Designing a nanobody against a Pseudomonas aeruginosa antitoxin

The surface this nanobody covers is made of helices and mixes acidic side chains with aliphatic and aromatic ones. It belongs to an MbcA/ParS/Xre antitoxin family protein from Pseudomonas aeruginosa, and the sequence used may be just one domain of that protein. Every structure here, and every gain, loss or lack of change, is estimated by computation rather than measured.

The target sequence is: MSDLKQIKIIHELIQILGLPSEASEALEFSLWLFGNNVDATLRWLQEPARGLGHKKPVDLLMTEEGRKQVILLINRIEYGVGL

The starting nanobody is: QVQLVESGGGLVQAGGSLRLSCAASGRTDRVLAVGWFRQAPGKEREIVGAIRVLLGSTYYADSVRGRVTISRDYAQNTVYLQMNSLKPEDTAVYYCAANTRPLVDLRLSESDIDYWGQGTQVTVSS

Modelled complex:
């Protein structure tokens, strides 16, 4: 069941990265960005991003405002023009 | 492509209940949220509520809060709108709608919708 596998992966990422459960949706969209490639998602989450003012996505996922910024960046990467 | 087909509409007496279904087919793996919208005669189409397909969080418009429930049957790729305590002002064409883009806000607007169903009529008699 692919949905159950996705939910399990999201829970594991929360534990590995020390994130609040509220980050689950942003992690779903982060996995979506990389076609559910967990290794690529983990690398992206832990690397400073120019579109986040050189902050790491994982650090922004700790707060509600940071989670919104990460989701907006994901949308810009896939559908926007520019940063 | 995603195809959406609503069913379950009809005539019901005020105070009654009705369950609408939205069956999804095609590239349903791309659907991130499903919304229910309605359009009453002479009015603009408005959101009723929405559900995040994977994680199941929901949003309900104030006009229906406490009277409706949106749920999902993953096995059948179907989203339901359960409506209770129906009023004549709930008379409308009800549409299911699919969003395929990551969005911060589950209060979907029409511009957030990538695929629409054909609509199903709900008529509430007094």

Numbering runs sequentially along each chain, with no antibody scheme. At the start, the binder's CDR2 loop lies across target residues from Asp3 to Phe29. CDR1 meets the target's Phe29 and Trp32, and CDR3 reaches those same rings and the stretch from Lys68 to Tyr79. Two framework residues, Arg72 and Tyr74, meet the target's Asp3. Each candidate is made from the working design, the best so far, and compared with it.

The first candidate, Arg101→Met + Pro102→Thr, is predicted to be strongly deleterious. In CDR3, Arg101 rests against the target's Tyr79, while Pro102 lies on Phe29 and Trp32 and hydrogen-bonds through its backbone to Asn75. The candidate cannot be placed reliably on the target. Proline both stiffens a loop and fits well against aromatic rings, so its loss is a plausible cause, though either substitution could be responsible.

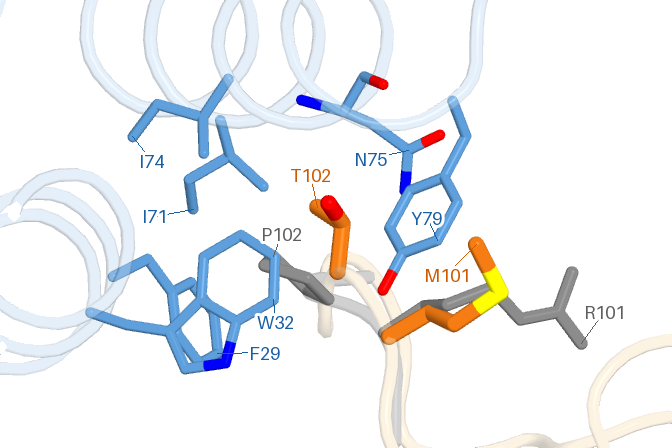
Pro102→Thr + Arg101→Met is overlaid on the earlier pose near target Phe29, Trp32, Asn75 and Tyr79, with old side chains gray, new ones orange and target residues blue. Dashes in these pictures mark polar contacts in a single prediction; the discussion ignores those that don't recur across predictions.

Leu54→Tyr + Leu103→Arg is expected to hurt badly. Leu54 in CDR2 sits among the target's Asp3, Gln6, Ile7 and Glu28, whereas Leu103 in CDR3 only grazes Phe29, Ile71 and Asn75. No dependable complex emerges. A tyrosine ring may be too large for the space at 54, but the new arginine cannot be ruled out.

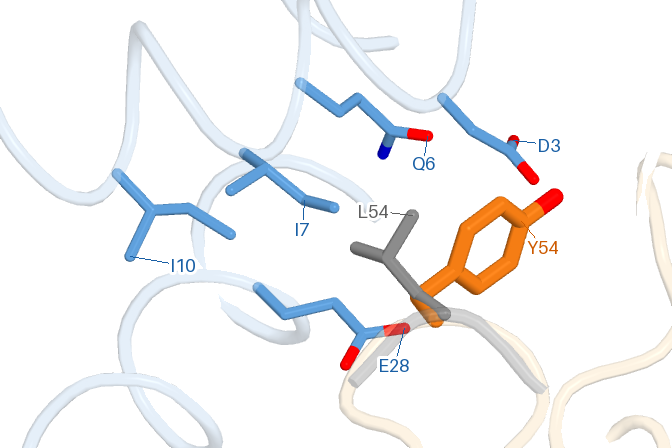
Leu54→Tyr is overlaid on the earlier pose among target Asp3, Gln6, Ile7, Ile10 and Glu28.

Leu54→Ile + Ser57→Arg is predicted to strengthen binding. Ile54 keeps the same target neighbors as leucine, and the binder's adjacent Leu55 gains contact with the target's Ile10. Where Ser57 only brushes the target's Glu25, the longer, positively charged arginine forms a salt bridge with it. Charge pairing and closer nonpolar contact may both contribute, and this pair enters the working design.

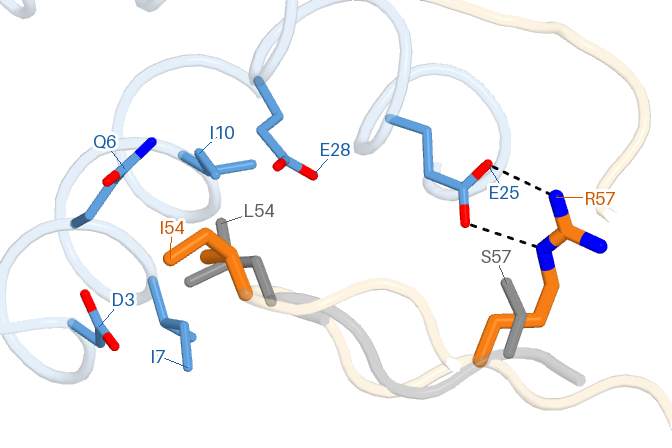
Leu54→Ile + Ser57→Arg is shown with target Asp3, Gln6, Ile7, Ile10, Glu25 and Glu28.

With Leu32→Lys + Ile54→Ala, binding is predicted to weaken greatly. Leu32 in CDR1 covers the target's Phe29 and Trp32, and Ile54 fills the space beside Ile7. The model finds no convincing placement for this candidate. One substitution brings a charge to an aromatic patch and the other strips away most of a side chain, so both probably cost hydrophobic contact.

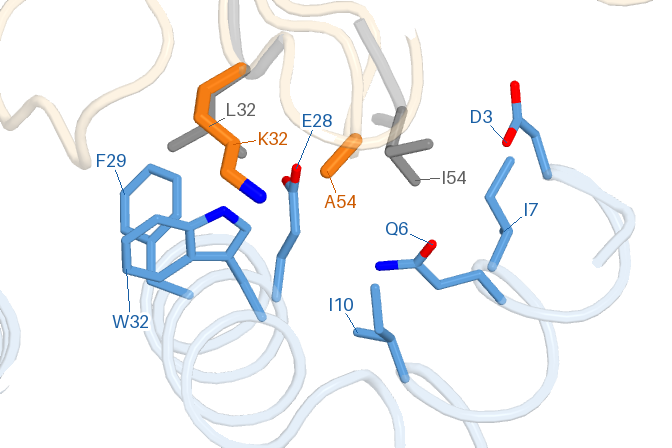
Ile54→Ala + Leu32→Lys is overlaid on the earlier pose near target Ile7, Glu28, Phe29 and Trp32.

Arg30→Asn + Arg57→Gly is expected to be highly deleterious. Arg30 in CDR1 has only slight contact with the target's Trp32 and Glu78 at this stage, and Arg57 pairs with Glu25. The candidate's position on the target is uncertain. Removing two positive charges opposite an acidic surface is a likely reason, and glycine may also loosen CDR2.

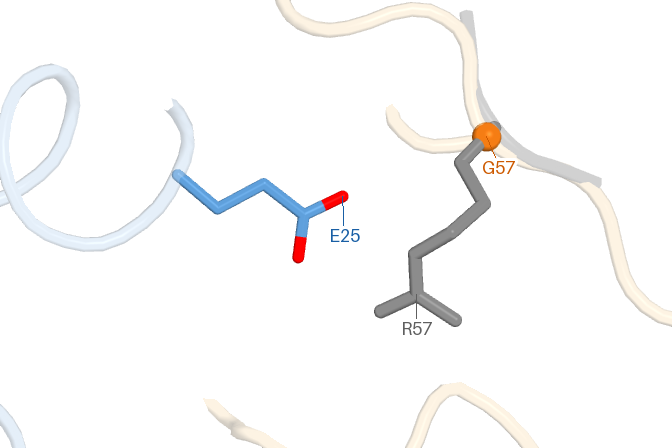
Arg57→Gly is overlaid on the earlier pose beside target Glu25.

Arg57→Lys + Val104→Ser is expected to hurt. Lys57 keeps the charge but makes no lasting target contact, so the salt bridge to Glu25 goes. In CDR3, Ser104 trades valine's contacts with the target's Lys68 and Ile71 for a hydrogen bond to Glu25. Elsewhere in the binder, Arg30 gains a bridge to Glu78 and Leu55 reaches Glu28, while Arg52 loses close packing against Glu25. The gains seem not to cover the losses, and arginine's broad guanidinium group may reach Glu25 better than lysine's amine.

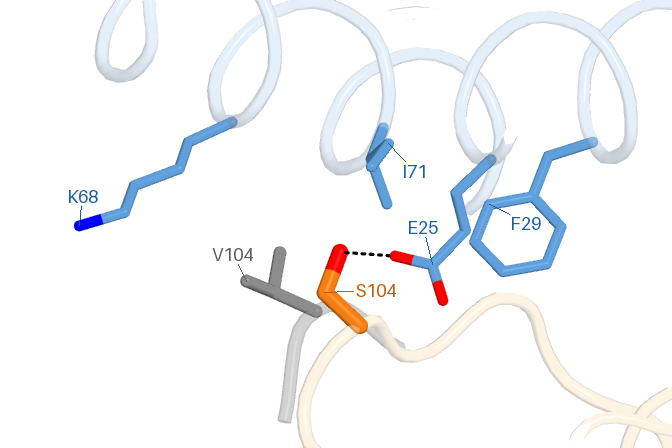
Val104→Ser is shown with target Glu25, Phe29, Lys68 and Ile71.

For Arg52→Pro + Arg57→Lys, the prediction is a large weakening of binding. Arg52 in CDR2 lies against the target's Glu25 and Phe29 and, like Arg57, forms a salt bridge with Glu25. No reliable arrangement is found. The previous candidate still gives a defined complex with Lys57, which casts suspicion on proline, a residue that removes the charge and constrains the backbone.

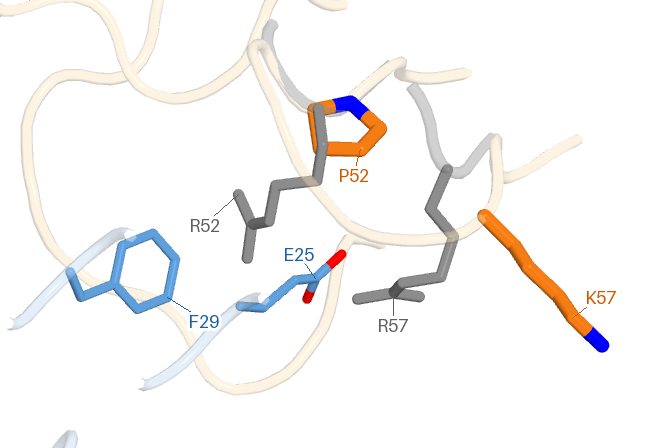
Arg52→Pro + Arg57→Lys is overlaid on the earlier pose by target Glu25 and Phe29.

Leu103→Lys + Val104→Ala is predicted to be beneficial. Lys103, like leucine, only skims the target's Phe29 and Ile71, and Ala104 gives up valine's firmer contacts for light ones with Glu25 and Ile71. The gains come elsewhere: the binder's Arg30 bridges to Glu78, and its Arg52 settles against Glu28. The local contacts do not explain the improvement, though a smaller residue at 104 may let the binder seat differently. Both substitutions are carried forward.

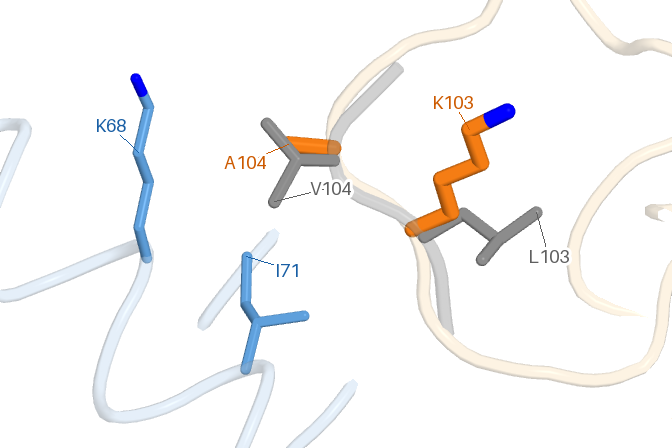
Val104→Ala + Leu103→Lys is shown near target Lys68 and Ile71.

A large loss of affinity is predicted for Arg30→Ala + Leu55→Gln. Arg30 now lies along the target's Trp32, hydrogen-bonds with it and pairs with Glu78, while Leu55 contacts Ile10, Ser24 and Glu25. The candidate has no well-defined binding mode. Alanine cannot replace arginine's reach or charge, and polar glutamine is probably a poorer partner for Ile10.

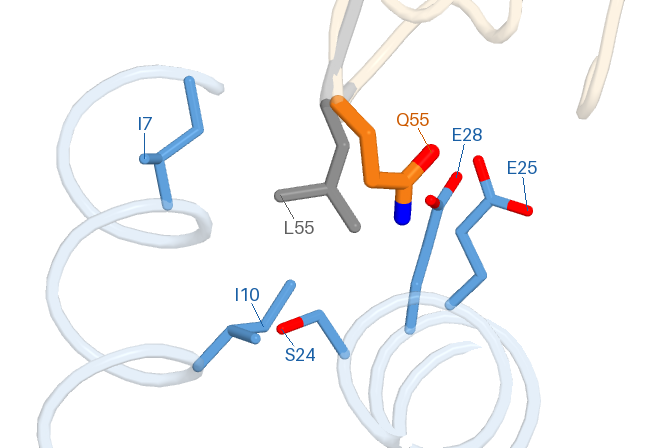
Leu55→Gln is overlaid on the earlier pose among target Ile7, Ile10, Ser24, Glu25 and Glu28.

Arg30→Val + Thr100→Asn is expected to hurt severely. Valine cannot form Arg30's bridge to the target's Glu78, and the second substitution alters a CDR3 residue whose backbone hydrogen-bonds to Tyr79. The modelled complex is unreliable. Asparagine, alanine and valine at 30 all accompany large losses, which suggests that arginine matters, although none is tested alone.

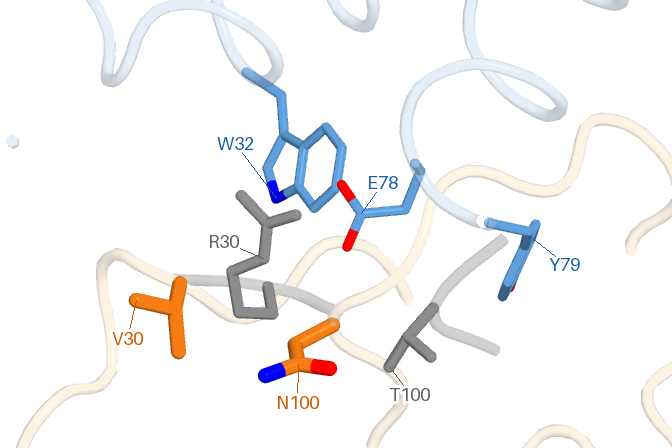
Arg30→Val + Thr100→Asn is shown with target Trp32, Glu78 and Tyr79.

Pro102→Lys + Lys103→Glu is predicted to weaken binding sharply. Pro102 nestles against the target's Phe29, Trp32 and Asn75, while Lys103 is peripheral. The model cannot settle on a placement. A flexible, charged lysine probably suits the aromatic patch less well than proline, and Glu103 adds negative charge opposite an already acidic target.

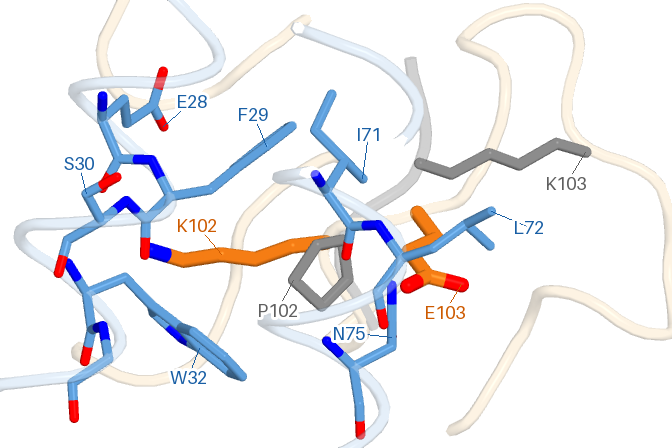
Pro102→Lys + Lys103→Glu is overlaid on the earlier pose near target Glu28, Phe29, Trp32, Ile71 and Asn75.

Next comes Pro102→Glu + Ala104→Val, predicted to be very deleterious. It puts a carboxylate where proline meets the target's Phe29 and Trp32, and enlarges a residue in light contact with Glu25 and Ile71. No trustworthy complex results. Earlier working designs accommodate Val104, so the loss of proline is the likelier cause, consistent with the threonine and lysine candidates.

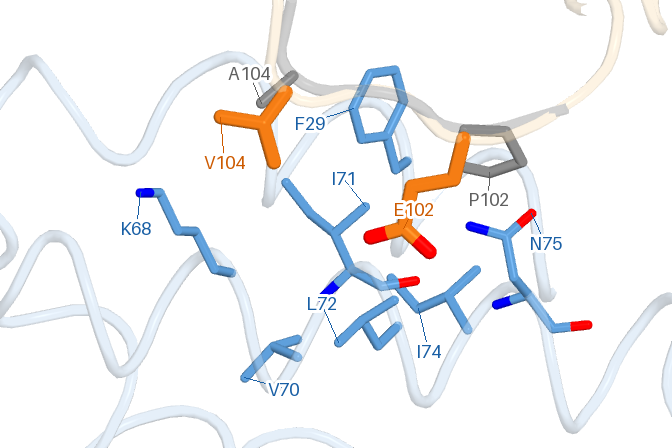
Pro102→Glu + Ala104→Val is overlaid on the earlier pose near target Phe29, Lys68, Ile71 and Asn75.

Ile54→Val + Leu55→Ala is expected to hurt considerably. The binder shifts on the target: Val54 moves from Asp3 and Gln6 toward Ile7 and Ile10, and Ala55 loses leucine's contacts with Ile10 and Ser24. Both gain backbone hydrogen bonds to Glu28, and new contacts appear with the target's Met1 and Asn36. However, the Arg30 bridge to Glu78 goes, as do the framework contacts with Asp3. Bulk at this CDR2 tip seems to hold the wider interface in register.

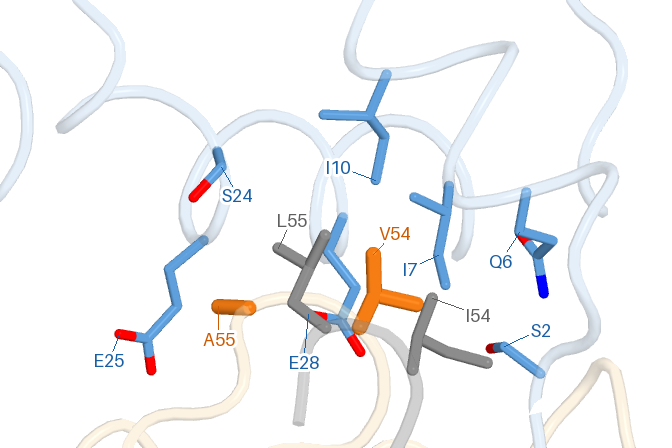
Ile54→Val + Leu55→Ala is shown with target Gln6, Ile7, Ile10, Ser24, Glu25 and Glu28.

The predicted effect of Arg57→Gly + Lys103→Leu is a steep drop in affinity. Glycine removes a salt bridge to the target's Glu25, while leucine returns to a position that only skirts Phe29 and Ile71. The candidate lacks a credible bound position. Leu103 is tolerated in earlier working designs, so Gly57 is the stronger suspect.

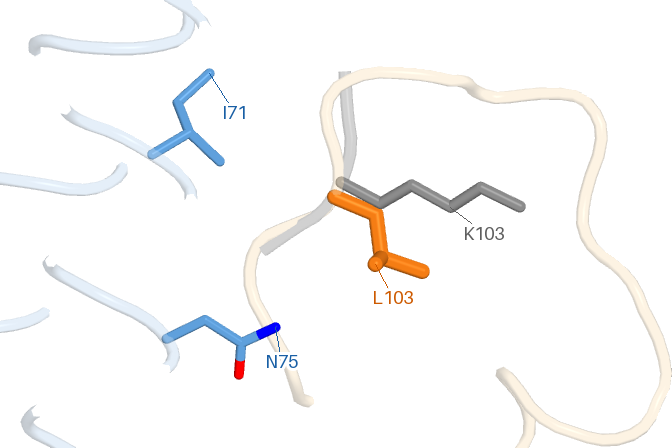
Lys103→Leu is shown beside target Ile71 and Asn75.

Arg52→Thr + Ala104→Phe is predicted to be strongly deleterious. Arg52 spans the target's Glu25, Glu28 and Phe29, and threonine has neither its length nor its charge. Phenylalanine may also crowd the space near Ile71, where alanine makes only slight contact. With no reliable complex to inspect, the two effects cannot be separated.

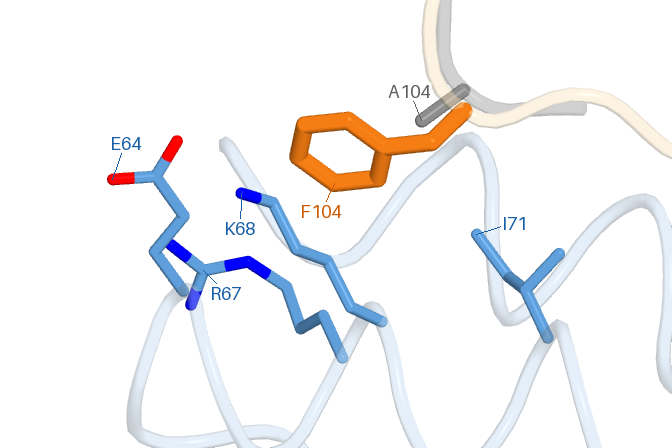
Ala104→Phe is shown with target Glu64, Arg67, Lys68 and Ile71.

Binding is expected to weaken greatly with Arg52→Trp + Arg57→Asn. Both arginines form salt bridges with the target's Glu25, and neither replacement can do so. The model again leaves the binder's placement unresolved. Tryptophan offers ample surface for Phe29, but bulk apparently does not make up for the missing charges.

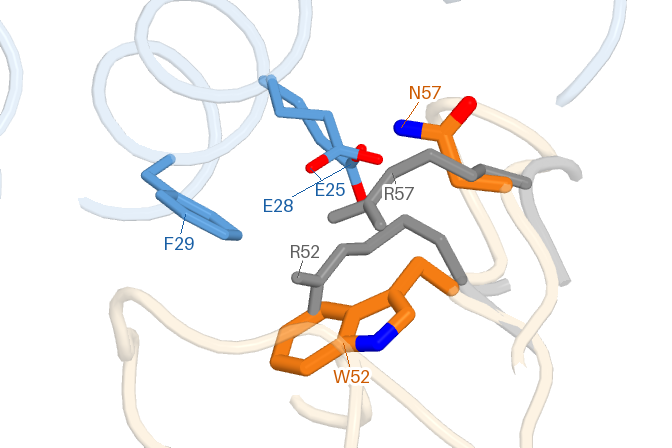
Arg52→Trp + Arg57→Asn is overlaid on the earlier pose by target Glu25, Glu28 and Phe29.

Val53→Arg + Asn99→Ser is expected to help. Val53 in CDR2 has no persistent target contact, but arginine reaches the target's Asp3 and forms a salt bridge. The binder's Ile54 and Leu55 gain backbone hydrogen bonds to Glu28, and its Tyr74 meets Leu4, although Pro102 loses its hydrogen bond to Asn75. Position 99 in CDR3 has no steady contact either way. The new bridge is the most direct explanation, though serine could act through loop shape, and the working design takes both substitutions.

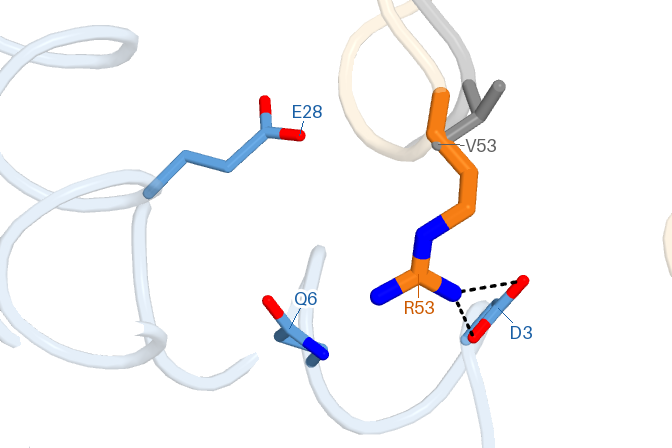
Val53→Arg is shown with target Asp3, Gln6 and Glu28.

Ile54→Leu + Lys103→Val is predicted to be neutral. Leu54 keeps the same target neighbors, and Val103 remains peripheral, lightly meeting Phe29, Ile71 and Asn75. The backbone hydrogen bonds from binder positions 54 and 55 to Glu28 disappear, while that from Pro102 to Asn75 returns. These changes may roughly cancel, and the working design is kept.

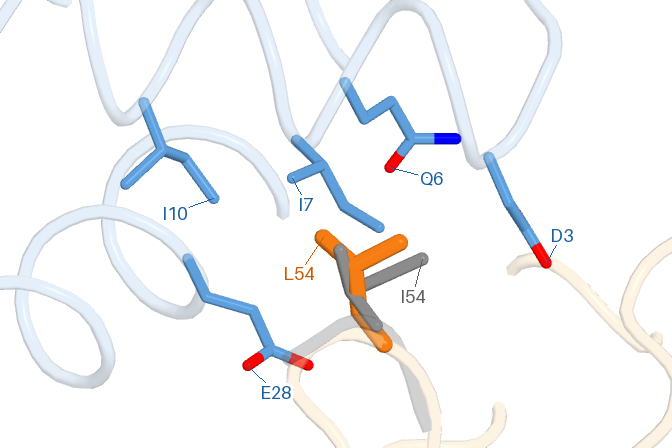
Ile54→Leu is shown among target Asp3, Gln6, Ile7, Ile10 and Glu28.

The best design overall carries Val53→Arg + Leu54→Ile + Ser57→Arg + Asn99→Ser + Leu103→Lys + Val104→Ala. It is predicted to bind far more strongly than the starting nanobody, with a confidently modelled interface.

Its sequence is: QVQLVESGGGLVQAGGSLRLSCAASGRTDRVLAVGWFRQAPGKEREIVGAIRRILGRTYYADSVRGRVTISRDYAQNTVYLQMNSLKPEDTAVYYCAASTRPKADLRLSESDIDYWGQGTQVTVSS

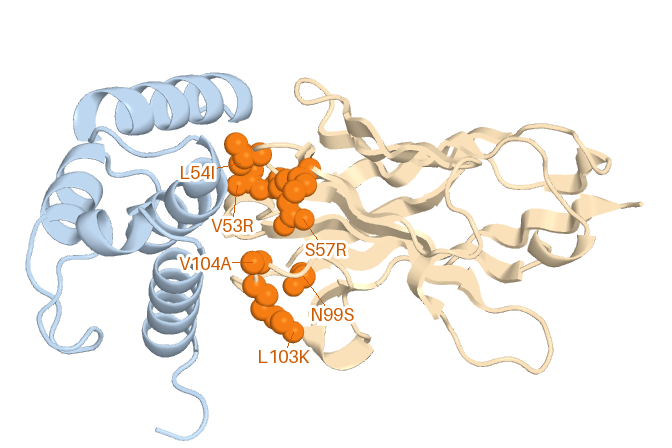
The whole final complex shows the target in pale blue and the binder in pale orange, with side chains that differ from the start as orange spheres.

Against this target, the predictions favor arginines facing the acidic residues: binder positions 52 and 57 for Glu25, 53 and 72 for Asp3, and 30 for Glu78. They favor full-sized aliphatic side chains at the CDR2 tip, with isoleucine or leucine at 54 beside the target's Ile7 and leucine at 55 beside Ile10. The binder's Leu32 and Pro102 cover the target's Phe29 and Trp32, Thr100 and Arg101 meet Tyr79, and framework Tyr74 lies against Asp3, Leu4 and Ile7. Binder position 103 accepts leucine, lysine or valine, and the best design has a small alanine at 104.

The predictions disfavor removing those arginines at 30, 52 or 57, even for lysine at 57, as well as shrinking the CDR2 tip, placing an aromatic ring at 54 or 104, replacing Pro102 or bringing charge onto the aromatic patch. Because every candidate changes two residues, these preferences at single positions remain inferences.